The target was an ATP-dependent zinc protease from a Candidatus Saccharibacteria bacterium, or possibly a single domain of it. Its binding site combined a short helix with neighboring strands and loops, and the binder was a 64-residue miniprotein.

Target sequence: MAKYKSIIGRFEPTTFPQHLLSDVPAKIDTGASISSIHAVDVREEKRNNKTVLRFTLLGSHASYDYCRDIEIEKYSKKTIENSFGHSEKRYMVTLKVKVANKVFNAKFTLADRSKKAFPILLGREMLSRRFIVDTSINNVNRKYLEARMPRVLKEDLDED

Starting binder: MKTSEELVRLYAKLPKDEFEKVFNGKDEISLEQTAKVMKKVRKLNEEFEREYKKAKAREAAEAQ

Structure prediction before any mutation:
């Protein structure tokens, strides 16, 4: 079984096979408990006698020209309060994702990441028991990373 | 509904059923299962990209 940990870099391509999204760049963040993924137009809709969550996954993110309109029946809705007392409602979904040689279920909060260097942040929930992170390794498209290196360095300082 | 939008909805459903059967309630699949499923997904993605590109080109021409 997948009991062995794979070595991955600080930046990894991801694939979402159920949504035909391949090689989407992601940043590994061991400081985050749950992964996040860029989504826009997030709304609940009635479908027959059920409520579904609709959203455009990766949509208008400047670094990646993907657009997938998605419906999901199983999701969570949470109110998140930041350290300044402001609150934000976030939806959380489970997506099947491929990272390196593994395909598995992972939880993602849906967030507007349009101003972030990476459309995807991969957190501890999916990293645990699966991966060892070597921060010296960069496995995403080199041109993508070079264009974003100043923002990546700035984000590192802000997160620290 | 535009043909391109119908294609997105169709191809979003096709791999879902396959993965639910393979996962069978588990959170992760084996390396062997991964290879088999990703081969199927790759074929579906190639087919989708061809049909989507054709649909978008036709839609652009019709918008003139």
């Amino acid at each position: 079984m997948a009991k062995y940990k794979s070595i991955i870099g600080r930046f990894e391509p991801t694939t979402f096979p159920q949504h035909l999204l391949s090689d989407v760049p992601a940043k590994i963040d061991t400081g985050a408990s749950i992964s996040s993924i860029h989504a826009v137009d997030v709304r609940e809709e009635k479908r027959n006698n059920k409520t579904v969550l609709r959203f455009t996954l990766l949509g208008s993110h400047a670094s990646y020209d993907y657009c997938r309109d998605i419906e999901i029946e199983k999701y969570s809705k949470k109110t998140i309060e930041n350290s300044f007392g402001h609150s934000e409602k976030r939806y959380m979904v489970t997506l099947k994702v491929k990272v390196a040689n593994k395909v598995f279920n992972a939880k993602f909060t849906l967030a507007d990441r349009s101003k972030k260097a990476f459309p995807i942040l991969l957190g501890r929930e999916m990293l645990s028991r699966r991966f060892i992170v070597d921060t010296s390794i960069n496995n995403v498209n080199r041109k993508y990373l070079e264009a974003r290196m100043p923002r990546v360095l700035k984000e590192d300082l802000d997160e620290d | 509904m535009k043909t391109s939008e119908e294609l997105v909805r169709l191809y979003a459903k096709l791999p879902k059923d396959e993965f639910e059967k393979v996962f069978n309630g588990k959170d992760e699949i084996s390396l062997e299962q991964t290879a088999k499923v990703m081969k199927k997904v790759r074929k579906l993605n190639e087919e989708f990209e061809r049909e989507y590109k054709k649909a978008k080109a036709r839609e652009a021409a019709e918008a003139q």

Two binder helices and their connecting loop lay against the target's Pro17, Gln18 and Leu20 and the stretch from Lys96 to Asn105. Structures and effects on binding all came from prediction, so they are plausible estimates rather than measurements. Each design was made from, and compared with, the best so far, called the parent.

## Design 1: position 15

The first substitution was proline 15 to arginine, in the binder's first helix, where proline rested on the target's Gln18. It was predicted to be neutral, and the parent stayed. Arginine hydrogen-bonded to the backbone of Gln18 and packed against it and the target's Leu20. However, the binder shifted, and its loop lost contacts with the target's Lys102 and Val103, perhaps cancelling the gain.

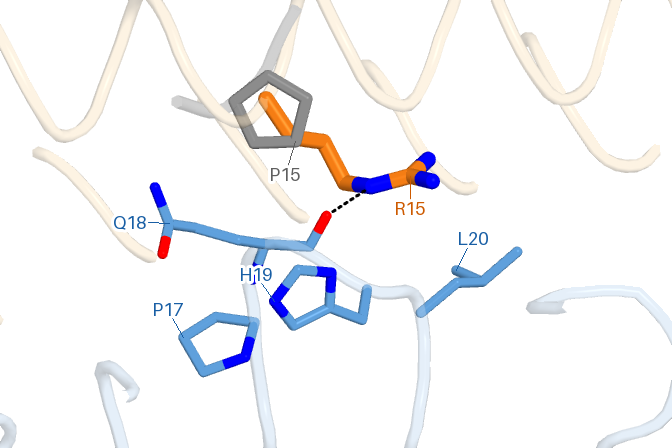
Proline 15 to arginine beside the target's Gln18 and Leu20, with the old side chain gray, the new one orange and target residues blue. These views use one predicted model apiece and draw its polar contacts as dashes; the description keeps to bonds found in a majority of the models.

## Design 2: position 28

In the loop, glutamate 28 to arginine replaced a residue that formed salt bridges with the target's Lys102 and Arg130 and lay against Phe104. Predicted affinity decreased, and no reliable binding mode emerged. The reversed charge probably repelled those basic neighbors.

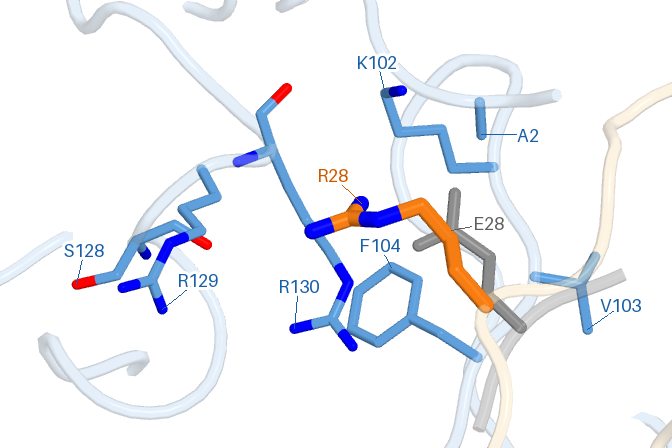
Glutamate 28 to arginine, overlaid on the parent's pose, near the target's Lys102, Phe104 and Arg130.

## Design 3: position 29

Isoleucine 29 to valine shortened a loop residue that met the target's Val103 through both backbone hydrogen bonding and side-chain packing. The design was a poorer predicted binder and could not be placed with confidence. The packing may have depended on isoleucine's extra carbon.

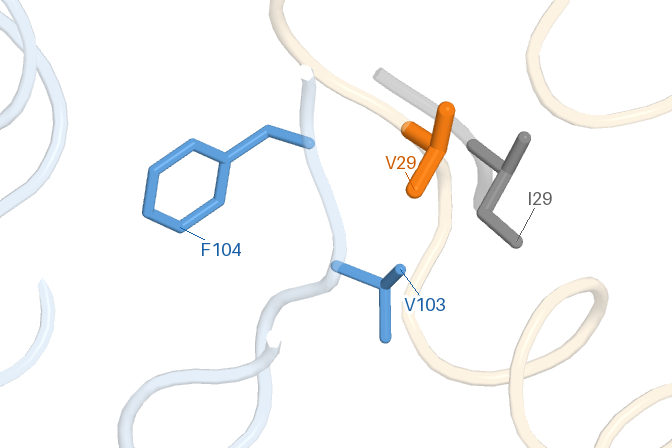
Isoleucine 29 to valine, overlaid on the parent's pose, with the target's Val103 and Phe104.

## Design 4: position 38

Methionine 38 to tryptophan enlarged a second-helix residue that touched the target's Pro17. This was predicted to be deleterious, and the binder's placement became uncertain. A rigid indole may not have fitted where flexible methionine did.

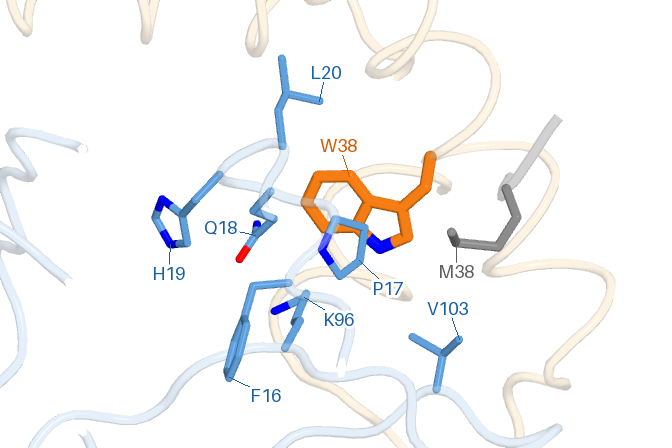
Methionine 38 to tryptophan, overlaid on the parent's pose, near the target's Pro17 and Leu20.

## Design 5: positions 9 and 34

Arginine 9 to glutamine was combined with threonine 34 to tyrosine. The arginine, in the first helix, lay near the target's like-charged Arg47 and Arg54; the threonine, in the second, touched the target's Val103. Predicted affinity increased greatly, and this design became the parent.

Glutamine made no persistent contact, while tyrosine spanned the target's Pro17, Lys98 and Val103. The binder shifted, giving up a hydrogen bond to the target's Asn105, the salt bridge to Lys102 and packing on Arg68. Reduced repulsion and broader aromatic packing could each have helped, but neither substitution was tested alone.

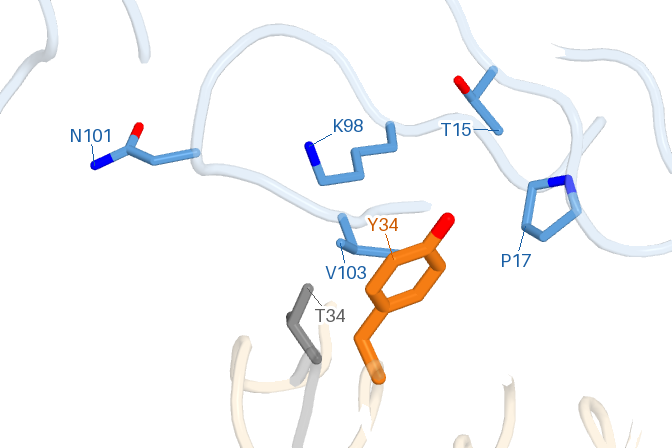
Threonine 34 to tyrosine among the target's Pro17, Lys98 and Val103.

## Design 6: positions 19 and 34

Phenylalanine 19 to glutamine accompanied tyrosine 34 to alanine. The phenylalanine, in the first helix, contacted the target's Pro17, Gln18 and Lys96, while the tyrosine covered Pro17, Lys98 and Val103. The design was predicted to bind much more weakly and had no dependable pose. Stripping both rings from around Pro17 probably removed important nonpolar packing, though their separate contributions remained unknown.

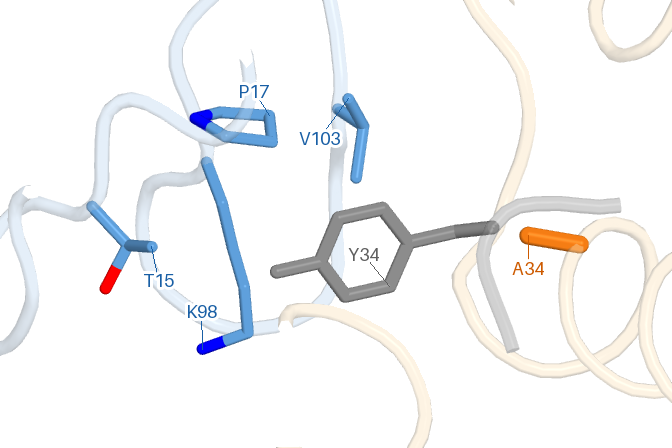
Tyrosine 34 to alanine with the target's Pro17, Lys98 and Val103.

## Design 7: position 45

Asparagine 45 to glutamine lengthened a second-helix side chain that rested on the target's Leu20. The substitution was predicted to be beneficial and was carried forward. Glutamine only grazed Leu20, so the contacts did not explain the gain. Its greater preference for helices may have contributed.

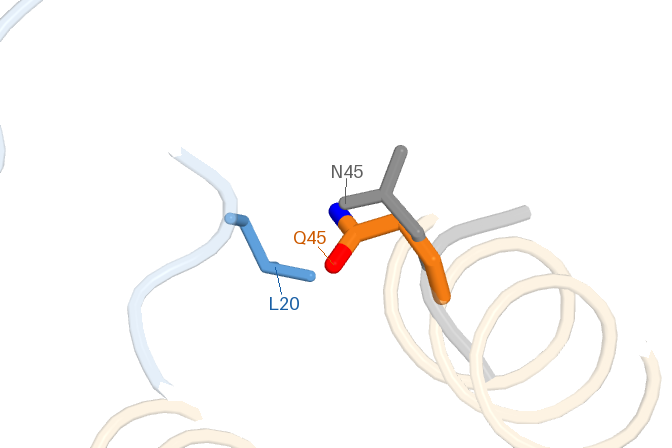
Asparagine 45 to glutamine beside the target's Leu20.

## Design 8: position 20

Glutamate 20 to tyrosine replaced a first-helix residue that formed a salt bridge with the target's Lys96. Predicted affinity decreased sharply. Tyrosine scarcely reached Lys96, and the binder's Lys16 lost its hydrogen bond and packing with the target's Gln18. The bulky ring may have disturbed how this helix sat.

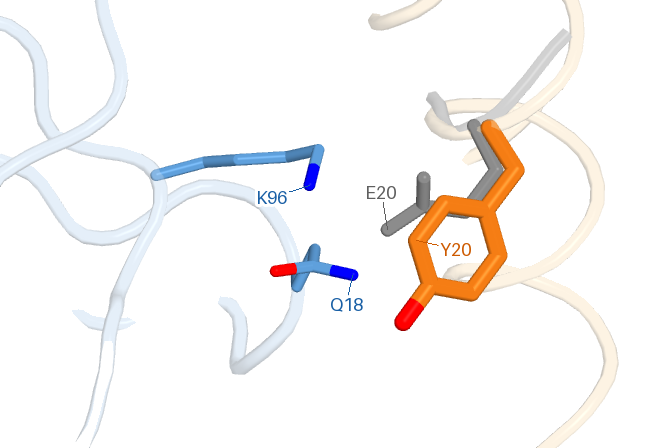
Glutamate 20 to tyrosine near the target's Gln18 and Lys96.

## Design 9: position 27

Aspartate 27 to tyrosine altered a loop residue that paired its backbone with the target's Asn105 and, in this parent, formed a salt bridge with Arg130. The result was a far poorer predicted binder, with no trustworthy placement. Losing the charge, crowding the loop, or both could have been responsible.

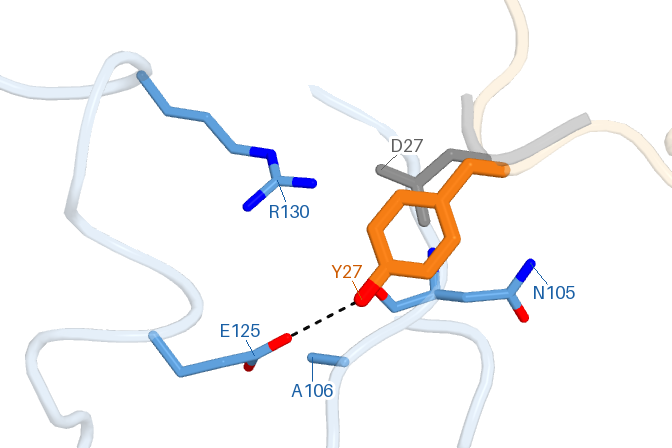
Aspartate 27 to tyrosine near the target's Asn105 and Arg130.

## Design 10: position 20

Glutamate 20 to arginine reversed the charge of the residue paired with the target's Lys96. Predicted affinity was essentially unchanged, and the parent was kept. Arginine brushed the target's Gln18 and Lys96; the binder's Pro15 gained contact with the target's Leu20, while its Phe19 left Lys96. The salt bridge thus appeared dispensable, suggesting that tyrosine had been costly for another reason, such as shape.

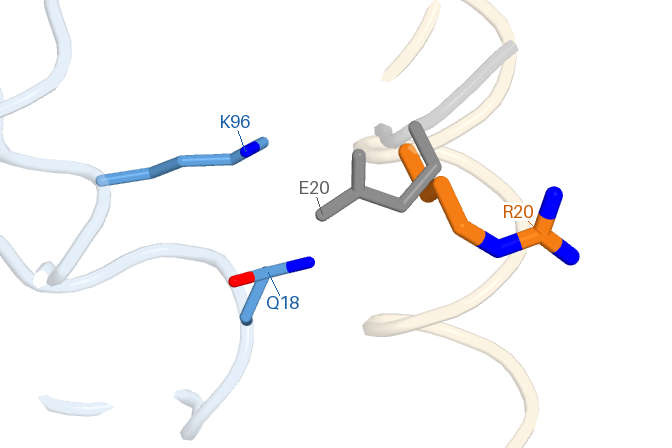
Glutamate 20 to arginine near the target's Gln18 and Lys96.

## Design 11: position 23

Phenylalanine 23 to leucine changed a first-helix residue that packed against the target's Lys96, Val103, Phe104 and Asn105. This was predicted to be strongly deleterious, and no convincing complex formed. Although hydrophobic, leucine probably lacked the broad, flat face needed to cover these strand residues.

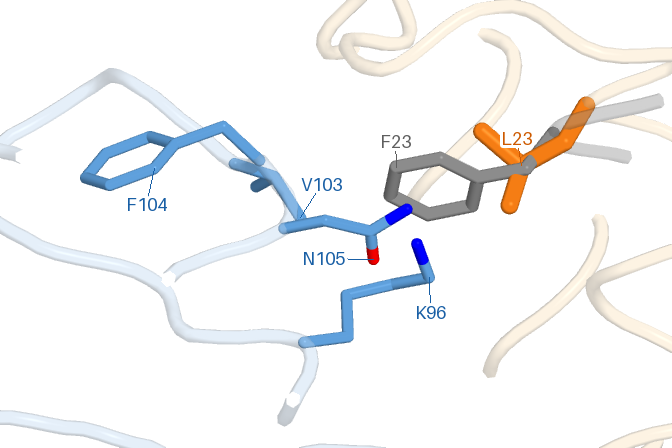
Phenylalanine 23 to leucine against the target's Lys96, Val103, Phe104 and Asn105.

## Design 12: positions 15 and 29

Proline 15 to leucine was paired with isoleucine 29 to serine. In this parent the proline had no lasting target contact, whereas the isoleucine still hydrogen-bonded to and packed on the target's Val103. Predicted affinity decreased substantially. The binder adopted a different pose, in which neither new residue consistently touched the target. Loss of isoleucine was the likelier cause, given design 3, but was not isolated here.

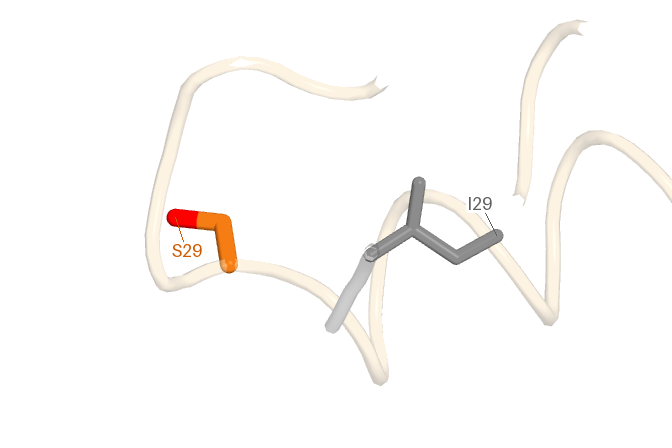
Isoleucine 29 to serine, with the parent overlaid on the new pose and no target residue near enough to draw.

## Design 13: positions 31 and 41

The second helix received leucine 31 to histidine and valine 41 to methionine. The leucine lay against the target's Asn101, and the valine only skimmed the target's Leu20. This design was predicted to bind far more weakly, and its position was unresolved. Polar histidine may have spoiled the packing at Asn101, though the longer methionine could also have interfered.

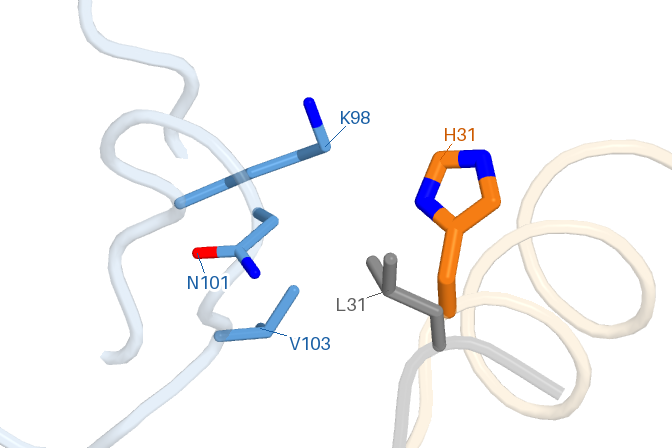
Leucine 31 to histidine near the target's Lys98, Asn101 and Val103.

## Design 14: position 23

Phenylalanine 23 to glutamate put an acid in place of the ring covering the target's Lys96 and Val103 through Asn105. A large decrease in predicted affinity followed. Glutamate took over the salt bridge to Lys96 from the binder's Glu20. Hydrogen bonds to the target's Gln18 and Asn105 disappeared, although the binder's Pro15 gained some packing. As with leucine, the missing aromatic surface was the likely cause.

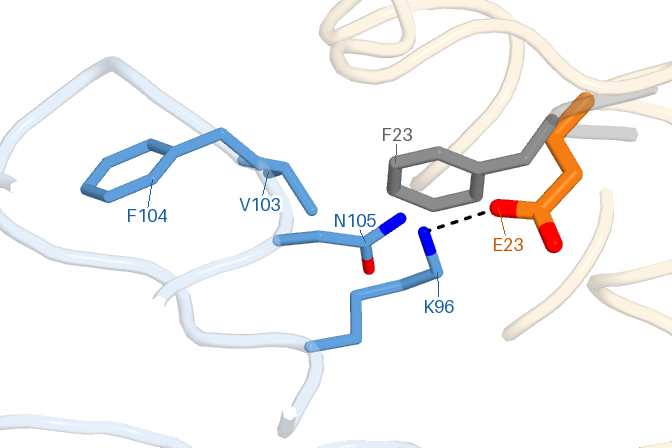
Phenylalanine 23 to glutamate with the target's Lys96, Val103, Phe104 and Asn105.

## Design 15: positions 12 and 29

Alanine 12 to histidine, at a first-helix position without regular target contact, joined isoleucine 29 to leucine, opposite the target's Val103. The pair was predicted to be highly deleterious and left the binding mode uncertain. Leucine's different branching may have fitted Val103 poorly, but histidine's part could not be excluded.

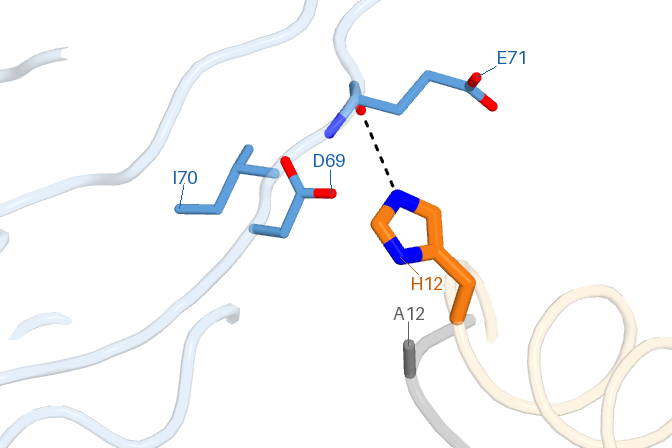
Alanine 12 to histidine near the target's Asp69, Ile70 and Glu71.

## Design 16: position 15

Proline 15 to lysine replaced a residue that had no stable contact in the parent. The design was predicted to bind more tightly and became the new parent. Lysine lightly touched the target's Gln18 and Leu20. The binder's Met38 regained the target's Pro17, while its Lys16 lost a hydrogen bond to Gln18 and its Phe23 lost contact with Val103.

These exchanges offered no clear explanation. Removing proline may have eased the helix, yet arginine here had been neutral in an earlier parent, so any such benefit depended on the side chain or its context.

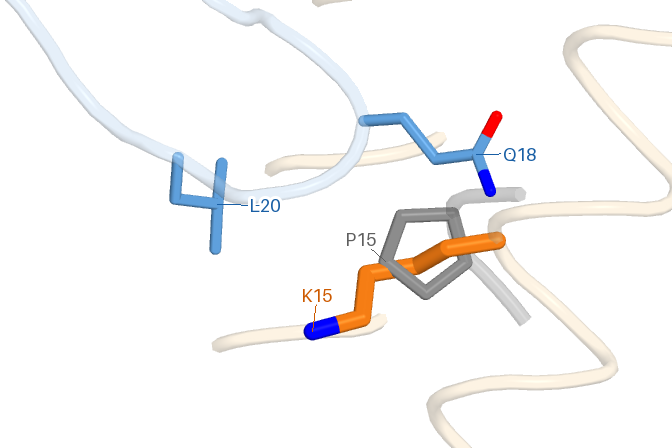
Proline 15 to lysine beside the target's Gln18 and Leu20.

## Design 17: positions 31 and 41

Leucine 31 to valine came with valine 41 to glutamate, altering the contact with the target's Asn101 and the glancing one with Leu20. Predicted affinity decreased steeply, and no credible pose was found. Valine may have been too short to reach Asn101, or glutamate ill suited to nonpolar Leu20.

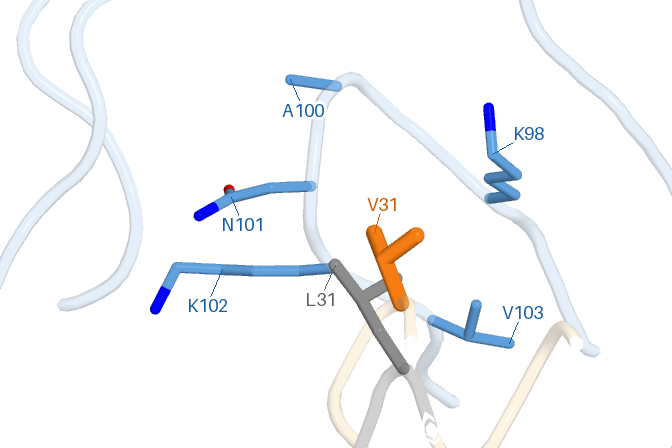
Leucine 31 to valine near the target's Lys98, Asn101 and Val103.

## Design 18: position 45

Glutamine 45 to tyrosine changed a residue that by now packed against the target's Leu20. The design was a poorer predicted binder and was not retained. Tyrosine also packed on Leu20, leaving the loss unexplained by contacts.

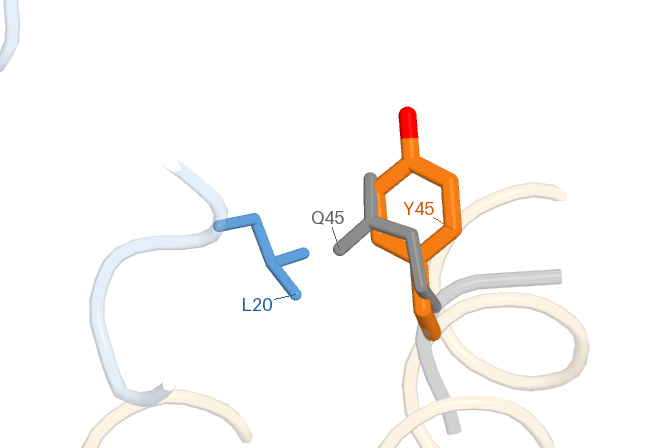
Glutamine 45 to tyrosine beside the target's Leu20.

## The final design and what the target favored

Design 16 was the best overall, with a confidently modelled interface and far higher predicted affinity than the start. It carried arginine 9 to glutamine, proline 15 to lysine, threonine 34 to tyrosine and asparagine 45 to glutamine.

Final binder: MKTSEELVQLYAKLKKDEFEKVFNGKDEISLEQYAKVMKKVRKLQEEFEREYKKAKAREAAEAQ

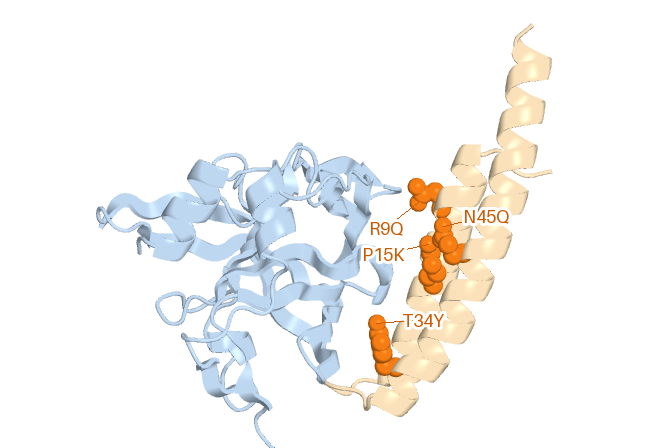
The final complex, with the target pale blue, the binder pale orange and the substituted side chains as orange spheres.

The predictions favored an aromatic center: the binder's Phe23 against the target's Lys96, Phe104 and Asn105, with its Phe19 and Tyr34 around the target's Pro17, though the latter two were tested only in paired substitutions. In the binder's loop they favored acidic residues at 27 and 28, facing the target's Arg130, and isoleucine at 29 against Val103, with backbone hydrogen bonds to the target's strand.

Around this center, the preferred binder residues were flexible ones: lysine at 15, methionine at 38 and glutamine at 45, with either charge tolerated at 20. Paired substitutions gave more tentative support to uncharged Gln9 and nonpolar Leu31 and Val41. The predictions argued against replacing the ring at 23, shortening Ile29, putting a positive charge at 28, or adding large aromatics at 20, 27, 38 or 45.